Antibody Fv mutants against archaeal large ribosomal subunit protein eL18

Target, eL18: MTRRNDKSNPRLAELIRLLKQTSRENEVEIWSDIASRLEKSRKNYAEVNVSKINRYAQEGETLIVPGKVLGSGVVEAGVTVAALSFSDAAVSKITEAKGQCISIEQLLSQNPKGSRTRILR

Starting Fv, numbered sequentially along each chain: VH: EVQLVQSGAEVKKPGSSVKVSCKASGYTFIYAIIHWVRQAPGQGLEWIGEIFPGINYGKYNQKFKDRATLTVDKSTSTAYMELSSLRSEDTAVYYCARGGPDTGPLTFDVWGQGTLVTVSS VL: DIQMTQSPSSVSASVGDRVTITCKASQSVYLYRAWYQQKPGKSPKLLIYKGGTLASGVPSRFSDSGSGTDFTLTISSLQPEDFATYFCQQYNVYSSTFGGGTKVEIK

This is the structural model for those sequences.
């Protein structure tokens, strides 16, 4: 019997491990906070619509959603959003607003110190 | 200095597989995305996929998802691209490239020297 | 996928000429576009990213202008070392795609 089939997909398990490592190596709490949230049951993962992104967006910030970004509402702010996944509608609306949708992995590769990055859930 | 050094040219028969290596040096391997791009003789560039070495997880161009496998060996800072079920139209120079930490993880700021793979009967 | 149509396929020009190379994207890529230079027998080299930012060491005669669907690489005064093939890239959405290339030949 394998425990991987009962817990999470291999991508998610490795991402959690790397988030914790990055938090320790760079002495920043944001990555351990994200790791904590992703360790919980999937029913507790964030589901954030673009309207909430629009309300919380600040110029020069990256928003991290520990979960899925959905396409309901309007977004006019050109922000970079990192998440586990995006609906097609969310990608379309964020890019039309001159923002960008990236994975949490891509954000880690670009910004391991977490500068100007904020959790939205 | 950042370098990506690839394995040597290969001649393969149709239906076989090829595995190209890309050894990285001069930066922290686990944080930068490695992309794979190919160029058929006299042709443009075609993105095959990317792998984030910190989690050993790849994303693929849909065209290649059934035949390409991206892996890494963190202990040797080496990325691998394996392409199976080779056809004559797979004859190309295969490049690895680093997602730029300053220019963006989806830009290619450092390239390997290229590996010519020739597929002929 | 976003289709990238690059034109012309080749251009013949003299040193000092202004050269323009155009890419058209099947949907907007906004600022998430890049240009690469490739000399014969060499790997591509990043020239421009994020809709106009020059990569380190790239001379100011290279520029990007246009919209998210129609954008242009301009070489304002062609130099002998600019003989190369140029490619546009979009990286706005997965999967990244490239234009077909433009070979710039010195007359």
């Amino acid at each position: 019997m394998t425990r991987r089939n009962d817990k999470s997909n291999p991508r998610l398990a490795e991402l959690i491990r790397l988030l914790k490592q990055t938090s320790r190596e760079n002495e920043v709490e944001i990555w351990s906070d994200i790791a904590s949230r992703l360790e919980k049951s999937r029913k507790n993962y964030a589901e954030v619509n673009v309207s909430k992104i629009n309300r919380y967006a600040q110029e020069g910030e990256t928003l991290i959603v520990p979960g899925k970004v959905l396409g309901s509402g309007v977004v006019e702010a050109g922000v970079t959003v990192a998440a586990l996944s995006f609906s097609d509608a969310a990608v379309s609306k964020i890019t039309e607003a001159k923002g960008q949708c990236i994975s949490i992995e891509q954000l880690l590769s670009q910004n391991p110190k977490g500068s100007r990055t904020r959790i939205l859930r | 200095e950042v370098q990506l050094v690839q394995s040597g040219a290969e001649v393969k028969k149709p239906g076989s597989s090829v595995k190209v290596s890309c050894k990285a040096s001069g930066y922290t391997f686990i944080y930068a995305i490695i992309h794979w791009v190919r160029q058929a003789p006299g042709q443009g560039l075609e993105w095959i996929g990317e792998i984030f070495p910190g989690i050993n997880y790849g994303k693929y161009n849909q065209k290649f998802k059934d035949r390409a496998t991206l892996t890494v060996d963190k202990s040797t800072s080496t990325a691998y691209m394996e392409l199976s079920s080779l056809r004559s139209e797979d004859t190309a120079v295969y490049y690895c490239a680093r997602g730029g930490p300053d220019t963006g993880p989806l830009t290619f700021d450092v390239w390997g020297q290229g590996t010519l793979v020739t597929v002929s009967s | 996928d976003i289709q990238m149509t690059q034109s012309p396929s080749s251009v013949s020009a003299s040193v000092g000429d202004r050269v323009t190379i155009t890419c058209k994207a099947s949907q907007s890529v906004y600022l998430y576009r890049a240009w690469y230079q490739q000399k014969p027998g060499k790997s591509p080299k990043l020239l421009i990213y994020k809709g106009g930012t020059l990569a380190s060491g790239v001379p100011s005669r290279f520029s990007d202008s246009g919209s998210g669907t129609d954008f242009t690489l301009t070489i304002s005064s062609l130099q002998p070392e600019d003989f190369a093939t140029y490619f546009c890239q979009q990286y706005n959405v997965y999967s990244s795609t490239f234009g077909g290339g433009t070979k710039v030949e010195i007359k």

All structures and binding outcomes here are computed predictions, not measurements.

1. Problem: Heavy-chain Tyr31 hydrogen-bonds to target Glu25, while light-chain Tyr30 lies against target Thr95, Glu96 and Lys98. What is the verdict on heavy-chain p.Tyr31Gly with light-chain p.Tyr30Arg? Solution: Strongly detrimental to predicted binding, so the starting design stays. No reliable bound structure emerges. Losing two aromatic rings may strip away useful contact, but neither mutation can be blamed individually.

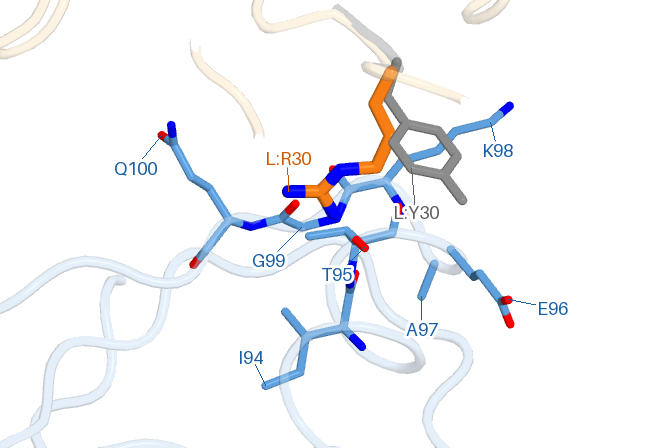
Light-chain p.Tyr30Arg is overlaid on the earlier pose near target Thr95, Glu96 and Lys98, with the old side chain gray, the new one orange and target residues blue. These views use one predicted model apiece and draw its polar contacts as dashes; the text follows the consensus of the predictions, so the two can differ.

2. Problem: Besides its packing, light-chain Tyr30 hydrogen-bonds to the backbone of target Thr95 and Glu96. Does binding survive light-chain p.Tyr30Arg alone? Solution: No, it is predicted to weaken sharply, and the mutant is dropped. Its placement is uncertain, but a flexible, positive side chain plausibly suits the neighbourhood of target Lys98 less than a ring does.

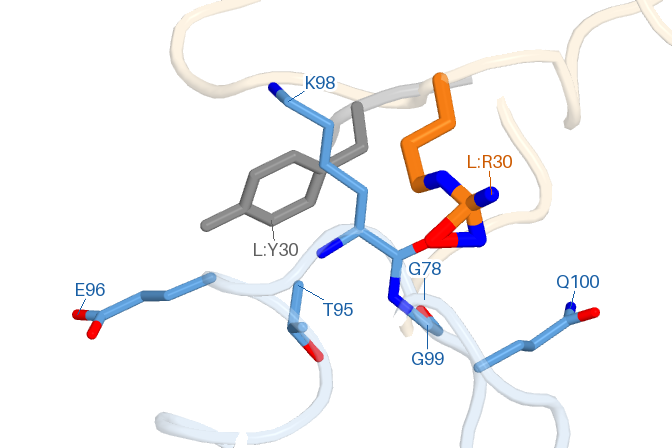
Light-chain p.Tyr30Arg is shown with target Thr95, Glu96 and Lys98.

3. Problem: Heavy-chain Phe52 touches target Leu18, Glu105 and Ser109; heavy-chain Ile55 touches target Glu14, Leu18 and Glu105; and heavy-chain Pro105 touches target Gln110. Summarise the consequence of combining p.Phe52Lys, p.Ile55Thr and p.Pro105Gln. Solution: Greatly reduced predicted binding, so none is kept. The complex cannot be modelled with confidence. Making three nonpolar contact residues polar at once may cost too much packing, though their separate effects are unknown.

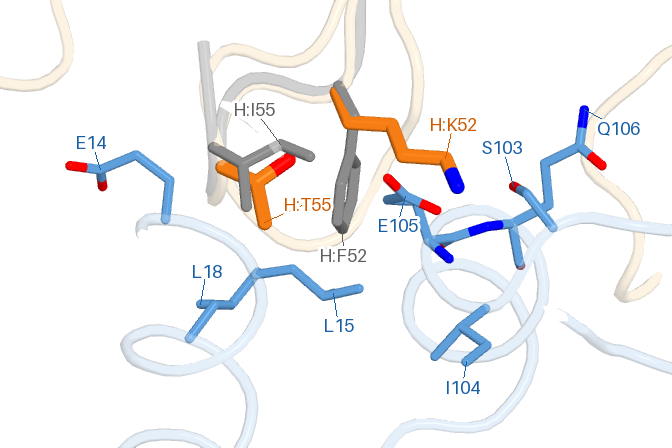
Heavy-chain p.Ile55Thr and p.Phe52Lys are overlaid on the earlier pose near target Glu14, Leu18 and Glu105.

4. Problem: The backbone of heavy-chain Gly54 hydrogen-bonds to target Arg17. What is the verdict on p.Gly54Glu? Solution: Strongly detrimental in the prediction, and glycine stays. There is no trustworthy structure to inspect. The loop may need glycine's small size or backbone freedom more than an acid near target Arg17.

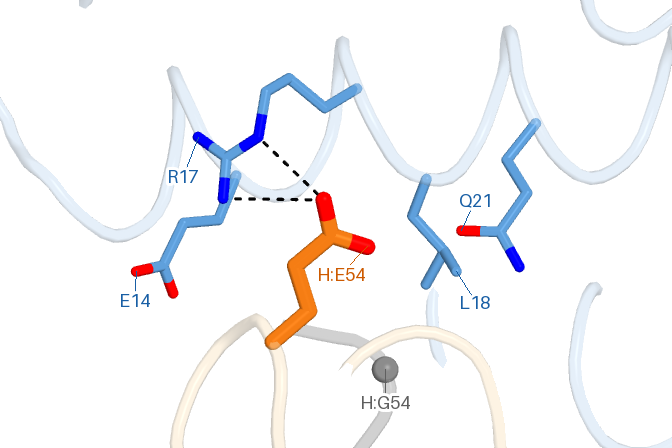
Heavy-chain p.Gly54Glu is shown with target Glu14, Arg17, Leu18 and Gln21.

5. Problem: Heavy-chain Ile55 rests against target Glu14, Leu18 and Glu105. Does binding survive p.Ile55Arg intact? Solution: No, predicted binding falls steeply, and the starting design remains. No dependable binding arrangement is found. Although the target glutamates offer opposite charge, arginine may be too long to fit against these helices.

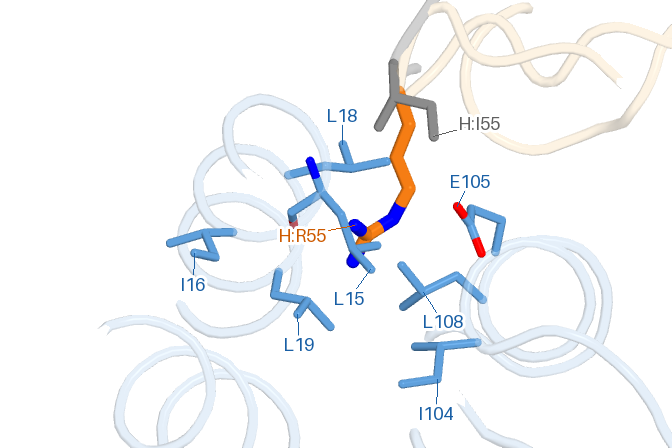
Heavy-chain p.Ile55Arg is overlaid on the earlier pose near target Leu15, Leu18 and Glu105.

6. Problem: Heavy-chain Gly100 has no steady target contact, and the backbone of light-chain Tyr91 hydrogen-bonds to target Gln100. Summarise the consequence of heavy-chain p.Gly100Ser with light-chain p.Tyr91Asn. Solution: Greatly enhanced predicted binding, making this the best design so far. Neither new residue touches the target consistently. However, heavy-chain Tyr31 gains packing on target Leu18 and a backbone hydrogen bond to target Ser109, and light-chain Val93 meets target Phe86. Some light-chain contacts with target Thr95 and Glu96 are lost. The benefit is probably indirect, through loop rearrangement, and cannot be assigned to either mutation.

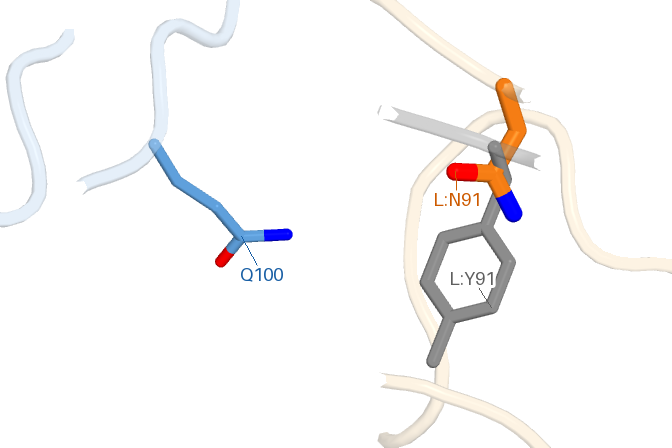
Light-chain p.Tyr91Asn is shown with target Gln100.

7. Problem: Heavy-chain Tyr57 leans on target Arg11, while light-chain Tyr94 touches target Val91 and hydrogen-bonds to the backbone of target Phe86. What is the verdict on heavy-chain p.Tyr57Asp with light-chain p.Tyr94Glu? Solution: Detrimental to predicted binding, so both are set aside. Heavy-chain Asp57 still touches target Arg11 but lies near target Glu105, and light-chain Glu94 lies near target Asp88. Charge repulsion or the loss of a ring could be responsible, and the two sites need not contribute equally.

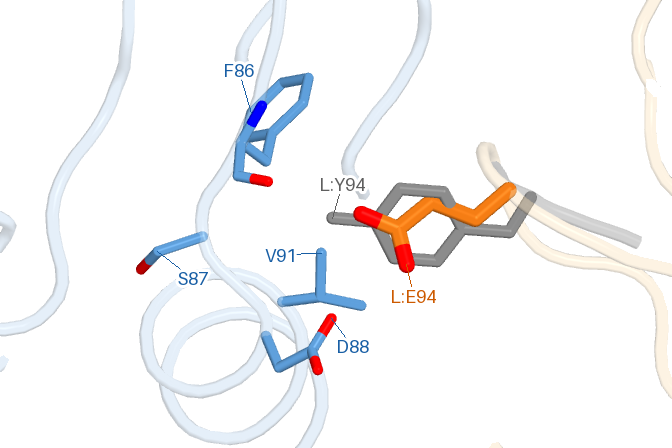
Light-chain p.Tyr94Glu is shown with target Phe86, Asp88 and Val91.

8. Problem: Heavy-chain Gly54 retains its backbone hydrogen bond to target Arg17. Does binding survive p.Gly54Thr intact? Solution: No, it is expected to weaken greatly, and glycine is kept. Threonine meets target Leu18 and the antibody shifts. Heavy-chain Tyr31 and Phe52 lose that leucine, while new contacts form with target Lys7, Ser8 and Gln106. As with glutamate, adding a side chain here seems to disturb the fit.

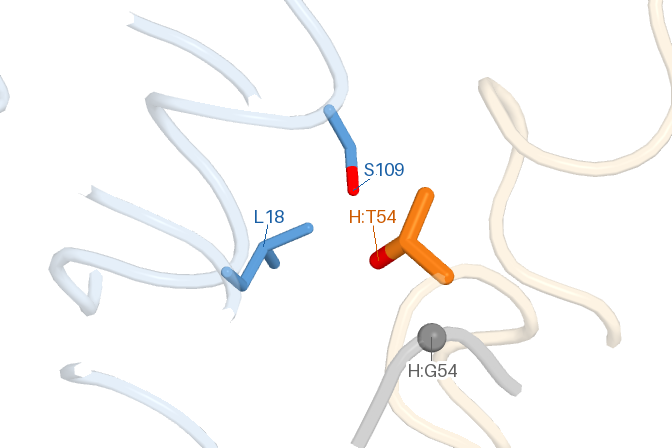
Heavy-chain p.Gly54Thr is shown with target Leu18 and Ser109.

9. Problem: Light-chain Tyr30 lies against target Thr95, Glu96 and Lys98. Summarise the consequence of p.Tyr30His. Solution: Enhanced predicted binding, and this mutant becomes the best design so far. Histidine keeps contact with target Glu96 and Lys98, while light-chain Tyr32 gains a hydrogen bond to target Thr95. A smaller, mostly neutral ring may sit more comfortably on this polar patch.

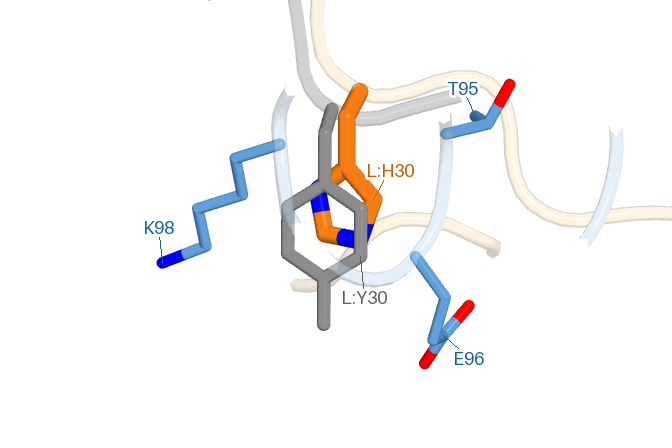
Light-chain p.Tyr30His is shown with target Thr95, Glu96 and Lys98.

10. Problem: Heavy-chain Tyr31 touches target Leu18 and hydrogen-bonds to target Thr22, Glu25 and Ser109. Heavy-chain Ile55 touches target Glu14, Leu18 and Glu105. Light-chain Tyr94 hydrogen-bonds to target Phe86 and Asp88 and touches target Val91. What is the verdict on heavy-chain p.Tyr31Trp and p.Ile55Thr with light-chain p.Tyr94Asp? Solution: Beneficial to predicted binding, and all three carry forward. The tryptophan covers target Leu18, Leu108 and Ser109. The threonine nestles among target Arg11, Glu14, Leu15 and Glu105, hydrogen-bonding to the last. Heavy-chain Lys74 gains a salt bridge with target Glu14, and light-chain Tyr32 bonds to the backbone of target Gly99. Together these gains may outweigh the new aspartate's closeness to target Asp88 and lost contacts with target Glu96 and Gln106.

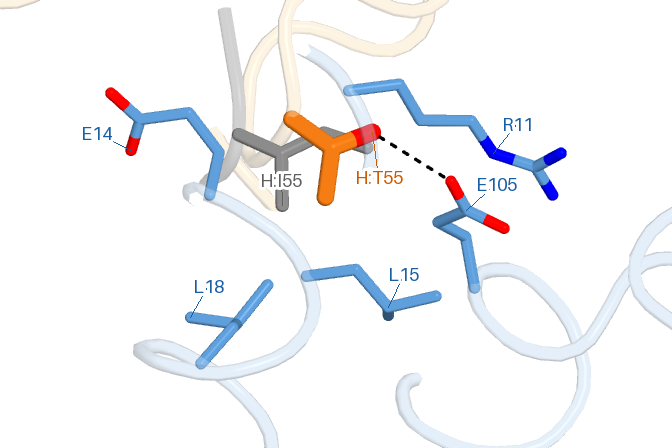
Heavy-chain p.Ile55Thr is shown with target Arg11, Glu14, Leu15 and Glu105.

11. Problem: Heavy-chain Trp31 covers target Leu18, Leu108 and Ser109. Does binding survive p.Trp31Ser intact? Solution: No, predicted binding weakens severely, so tryptophan stays. The mutant cannot be placed reliably on the target. Serine is probably too small and polar to cover the leucines.

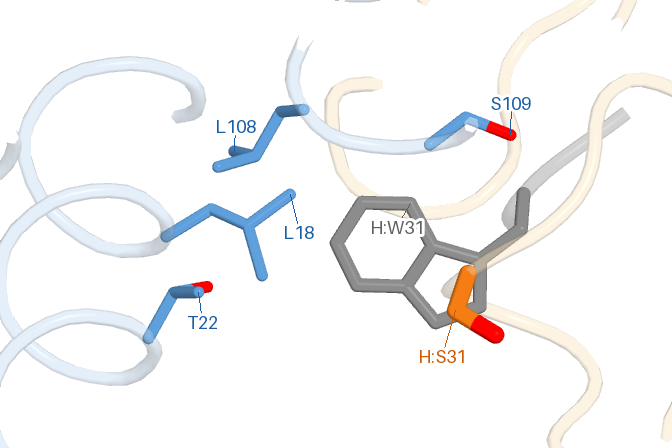
Heavy-chain p.Trp31Ser is shown with target Leu18, Leu108 and Ser109.

12. Problem: Heavy-chain Thr55 hydrogen-bonds to target Glu105 and, like heavy-chain Tyr57, touches target Arg11. Summarise the consequence of p.Thr55Ile with p.Tyr57Asp. Solution: Greatly reduced predicted binding, and neither is adopted. The modelled complex is too uncertain to show contacts. Removing a hydrogen bond to target Glu105 while placing an acid nearby is a plausible cause, but the effects are not separated.

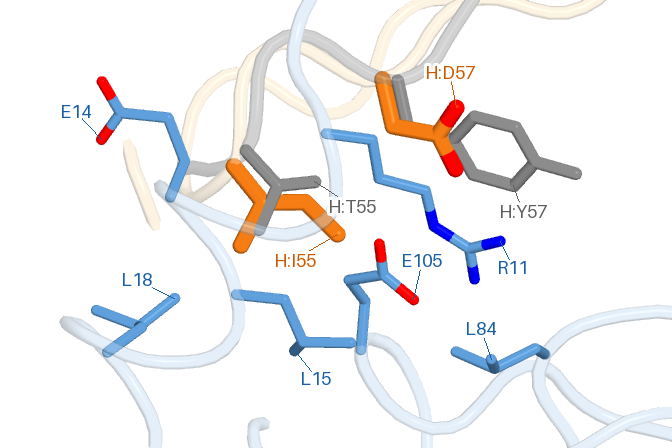
Heavy-chain p.Thr55Ile and p.Tyr57Asp are overlaid on the earlier pose near target Arg11, Glu14 and Glu105.

13. Problem: Heavy-chain Asn56 only grazes target Glu14, and light-chain Asp94 sits near the like charge of target Asp88. What is the verdict on heavy-chain p.Asn56Gln with light-chain p.Asp94Glu? Solution: About neutral in the prediction, leaving the best design so far unchanged. The glutamine still grazes target Glu14, and the glutamate brushes target Phe86 and Val91. Added heavy-chain contacts with target Gln106 and Ser109 bring no clear benefit. Both mutations are conservative and make little contact, which likely explains the tolerance.

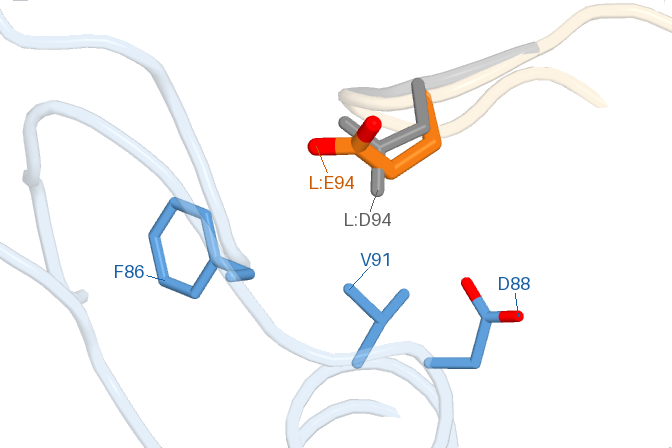
Light-chain p.Asp94Glu is shown with target Phe86, Asp88 and Val91.

14. Problem: Heavy-chain Trp31 spans target Leu18, Leu108 and Ser109, and heavy-chain Thr55 hydrogen-bonds to target Glu105. Does binding survive p.Trp31Tyr with p.Thr55Ile intact? Solution: No, it is predicted to weaken, so the reversions are discarded. Tyrosine recovers its bonds to target Thr22 and Glu25 but misses target Leu108. Isoleucine packs without bonding to target Glu105, and the salt bridge to target Glu14 disappears. Since light-chain Asp94 is unchanged, tryptophan and threonine appear useful as a pair, though their shares remain unknown.

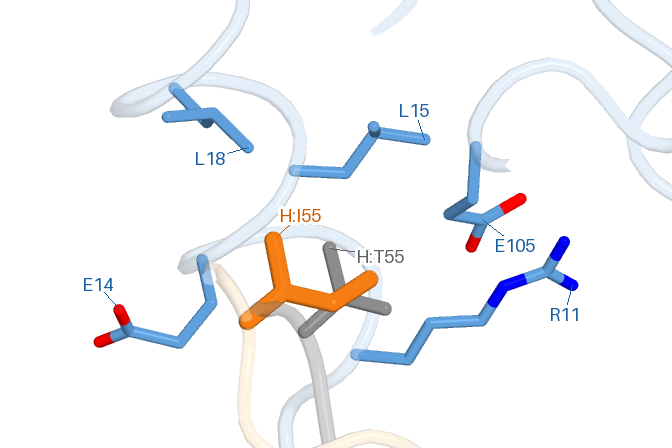
Heavy-chain p.Thr55Ile is shown with target Glu14, Leu15, Leu18 and Glu105.

15. Problem: Light-chain Tyr32 lies over target Gly99 and Gln100, hydrogen-bonding to the glycine's backbone. Summarise the consequence of p.Tyr32Asn. Solution: Reduced predicted binding, and tyrosine is retained. Asparagine bonds to target Thr95 instead, and light-chain Ser28 and His30 gain hydrogen bonds to target Glu96. These apparently cannot replace the ring's packing and backbone bond.

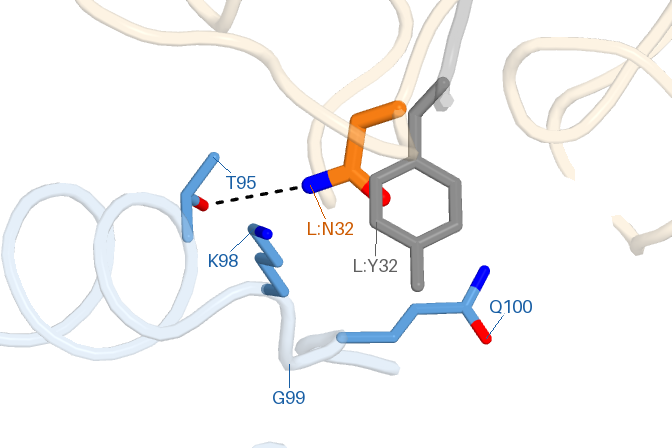
Light-chain p.Tyr32Asn is shown with target Thr95, Gly99 and Gln100.

16. Problem: Light-chain His30 rests on target Lys98. What is the verdict on p.His30Tyr? Solution: Strongly detrimental to predicted binding, so histidine stays. Tyrosine also touches target Lys98, and heavy-chain Pro105 gains contact with target Gln106. The contacts do not explain the drop, although it agrees with the earlier preference for histidine.

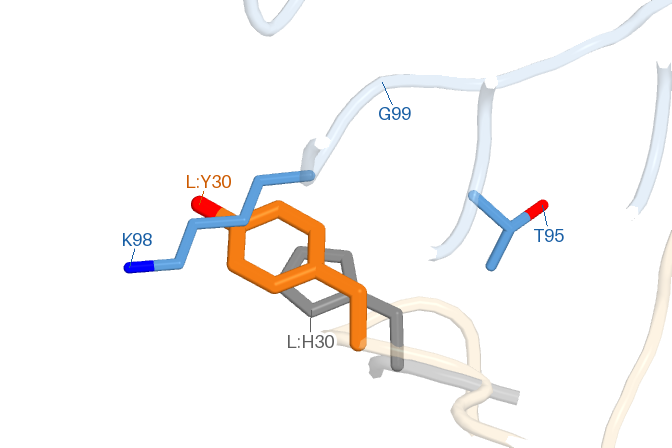
Light-chain p.His30Tyr is shown with target Thr95, Lys98 and Gly99.

The best design overall is mutant 10, predicted to bind far better than the start and with a confidently modelled interface. It carries heavy-chain p.Tyr31Trp, p.Ile55Thr and p.Gly100Ser, and light-chain p.Tyr30His, p.Tyr91Asn and p.Tyr94Asp.

Final sequence: VH: EVQLVQSGAEVKKPGSSVKVSCKASGYTFIWAIIHWVRQAPGQGLEWIGEIFPGTNYGKYNQKFKDRATLTVDKSTSTAYMELSSLRSEDTAVYYCARGSPDTGPLTFDVWGQGTLVTVSS VL: DIQMTQSPSSVSASVGDRVTITCKASQSVHLYRAWYQQKPGKSPKLLIYKGGTLASGVPSRFSDSGSGTDFTLTISSLQPEDFATYFCQQNNVDSSTFGGGTKVEIK

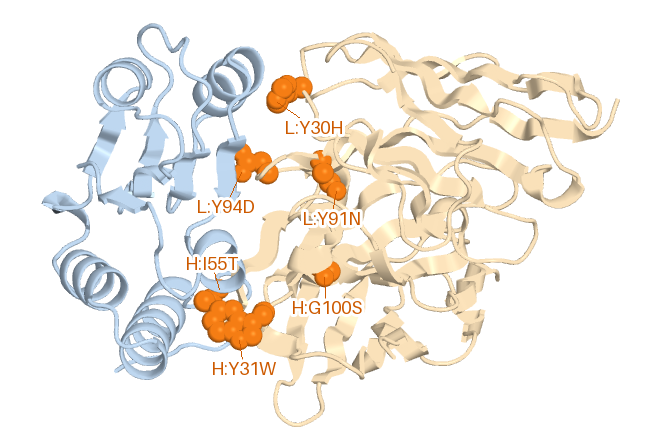
The whole final complex shows the target in pale blue and the binder in pale orange, with side chains that differ from the start as orange spheres.

Against the target's helices, the predictions favor a large aromatic at heavy-chain 31, covering target Leu18 and Leu108, together with a compact hydrogen-bond donor at heavy-chain 55 for target Glu105. Tryptophan and threonine are the best pair tried, and heavy-chain 54 is best left as glycine. Heavy-chain Ile33, Phe52, Tyr57 and Lys74 add contacts with target Gln106, Glu105, Arg11 and Glu14, respectively, though none is tested alone.

On the light-chain side, the predictions favor histidine at 30 beside target Lys98 and tyrosine at 32 over target Gly99 and Gln100, with light-chain Val93 supplying nonpolar packing around target Phe86 and Ile102. They also favor heavy-chain Ser100 paired with light-chain Asn91, which seem to act indirectly. Light-chain Asp94 is tolerated near target Asp88 but is not shown to help.

The predictions disfavor serine at heavy-chain 31, arginine at heavy-chain 55, arginine or tyrosine at light-chain 30, and asparagine at light-chain 32. Both mutants carrying heavy-chain Asp57 also fare worse. Overall, they favor close packing and well-placed hydrogen bonds over charges added merely because an opposite charge lies nearby.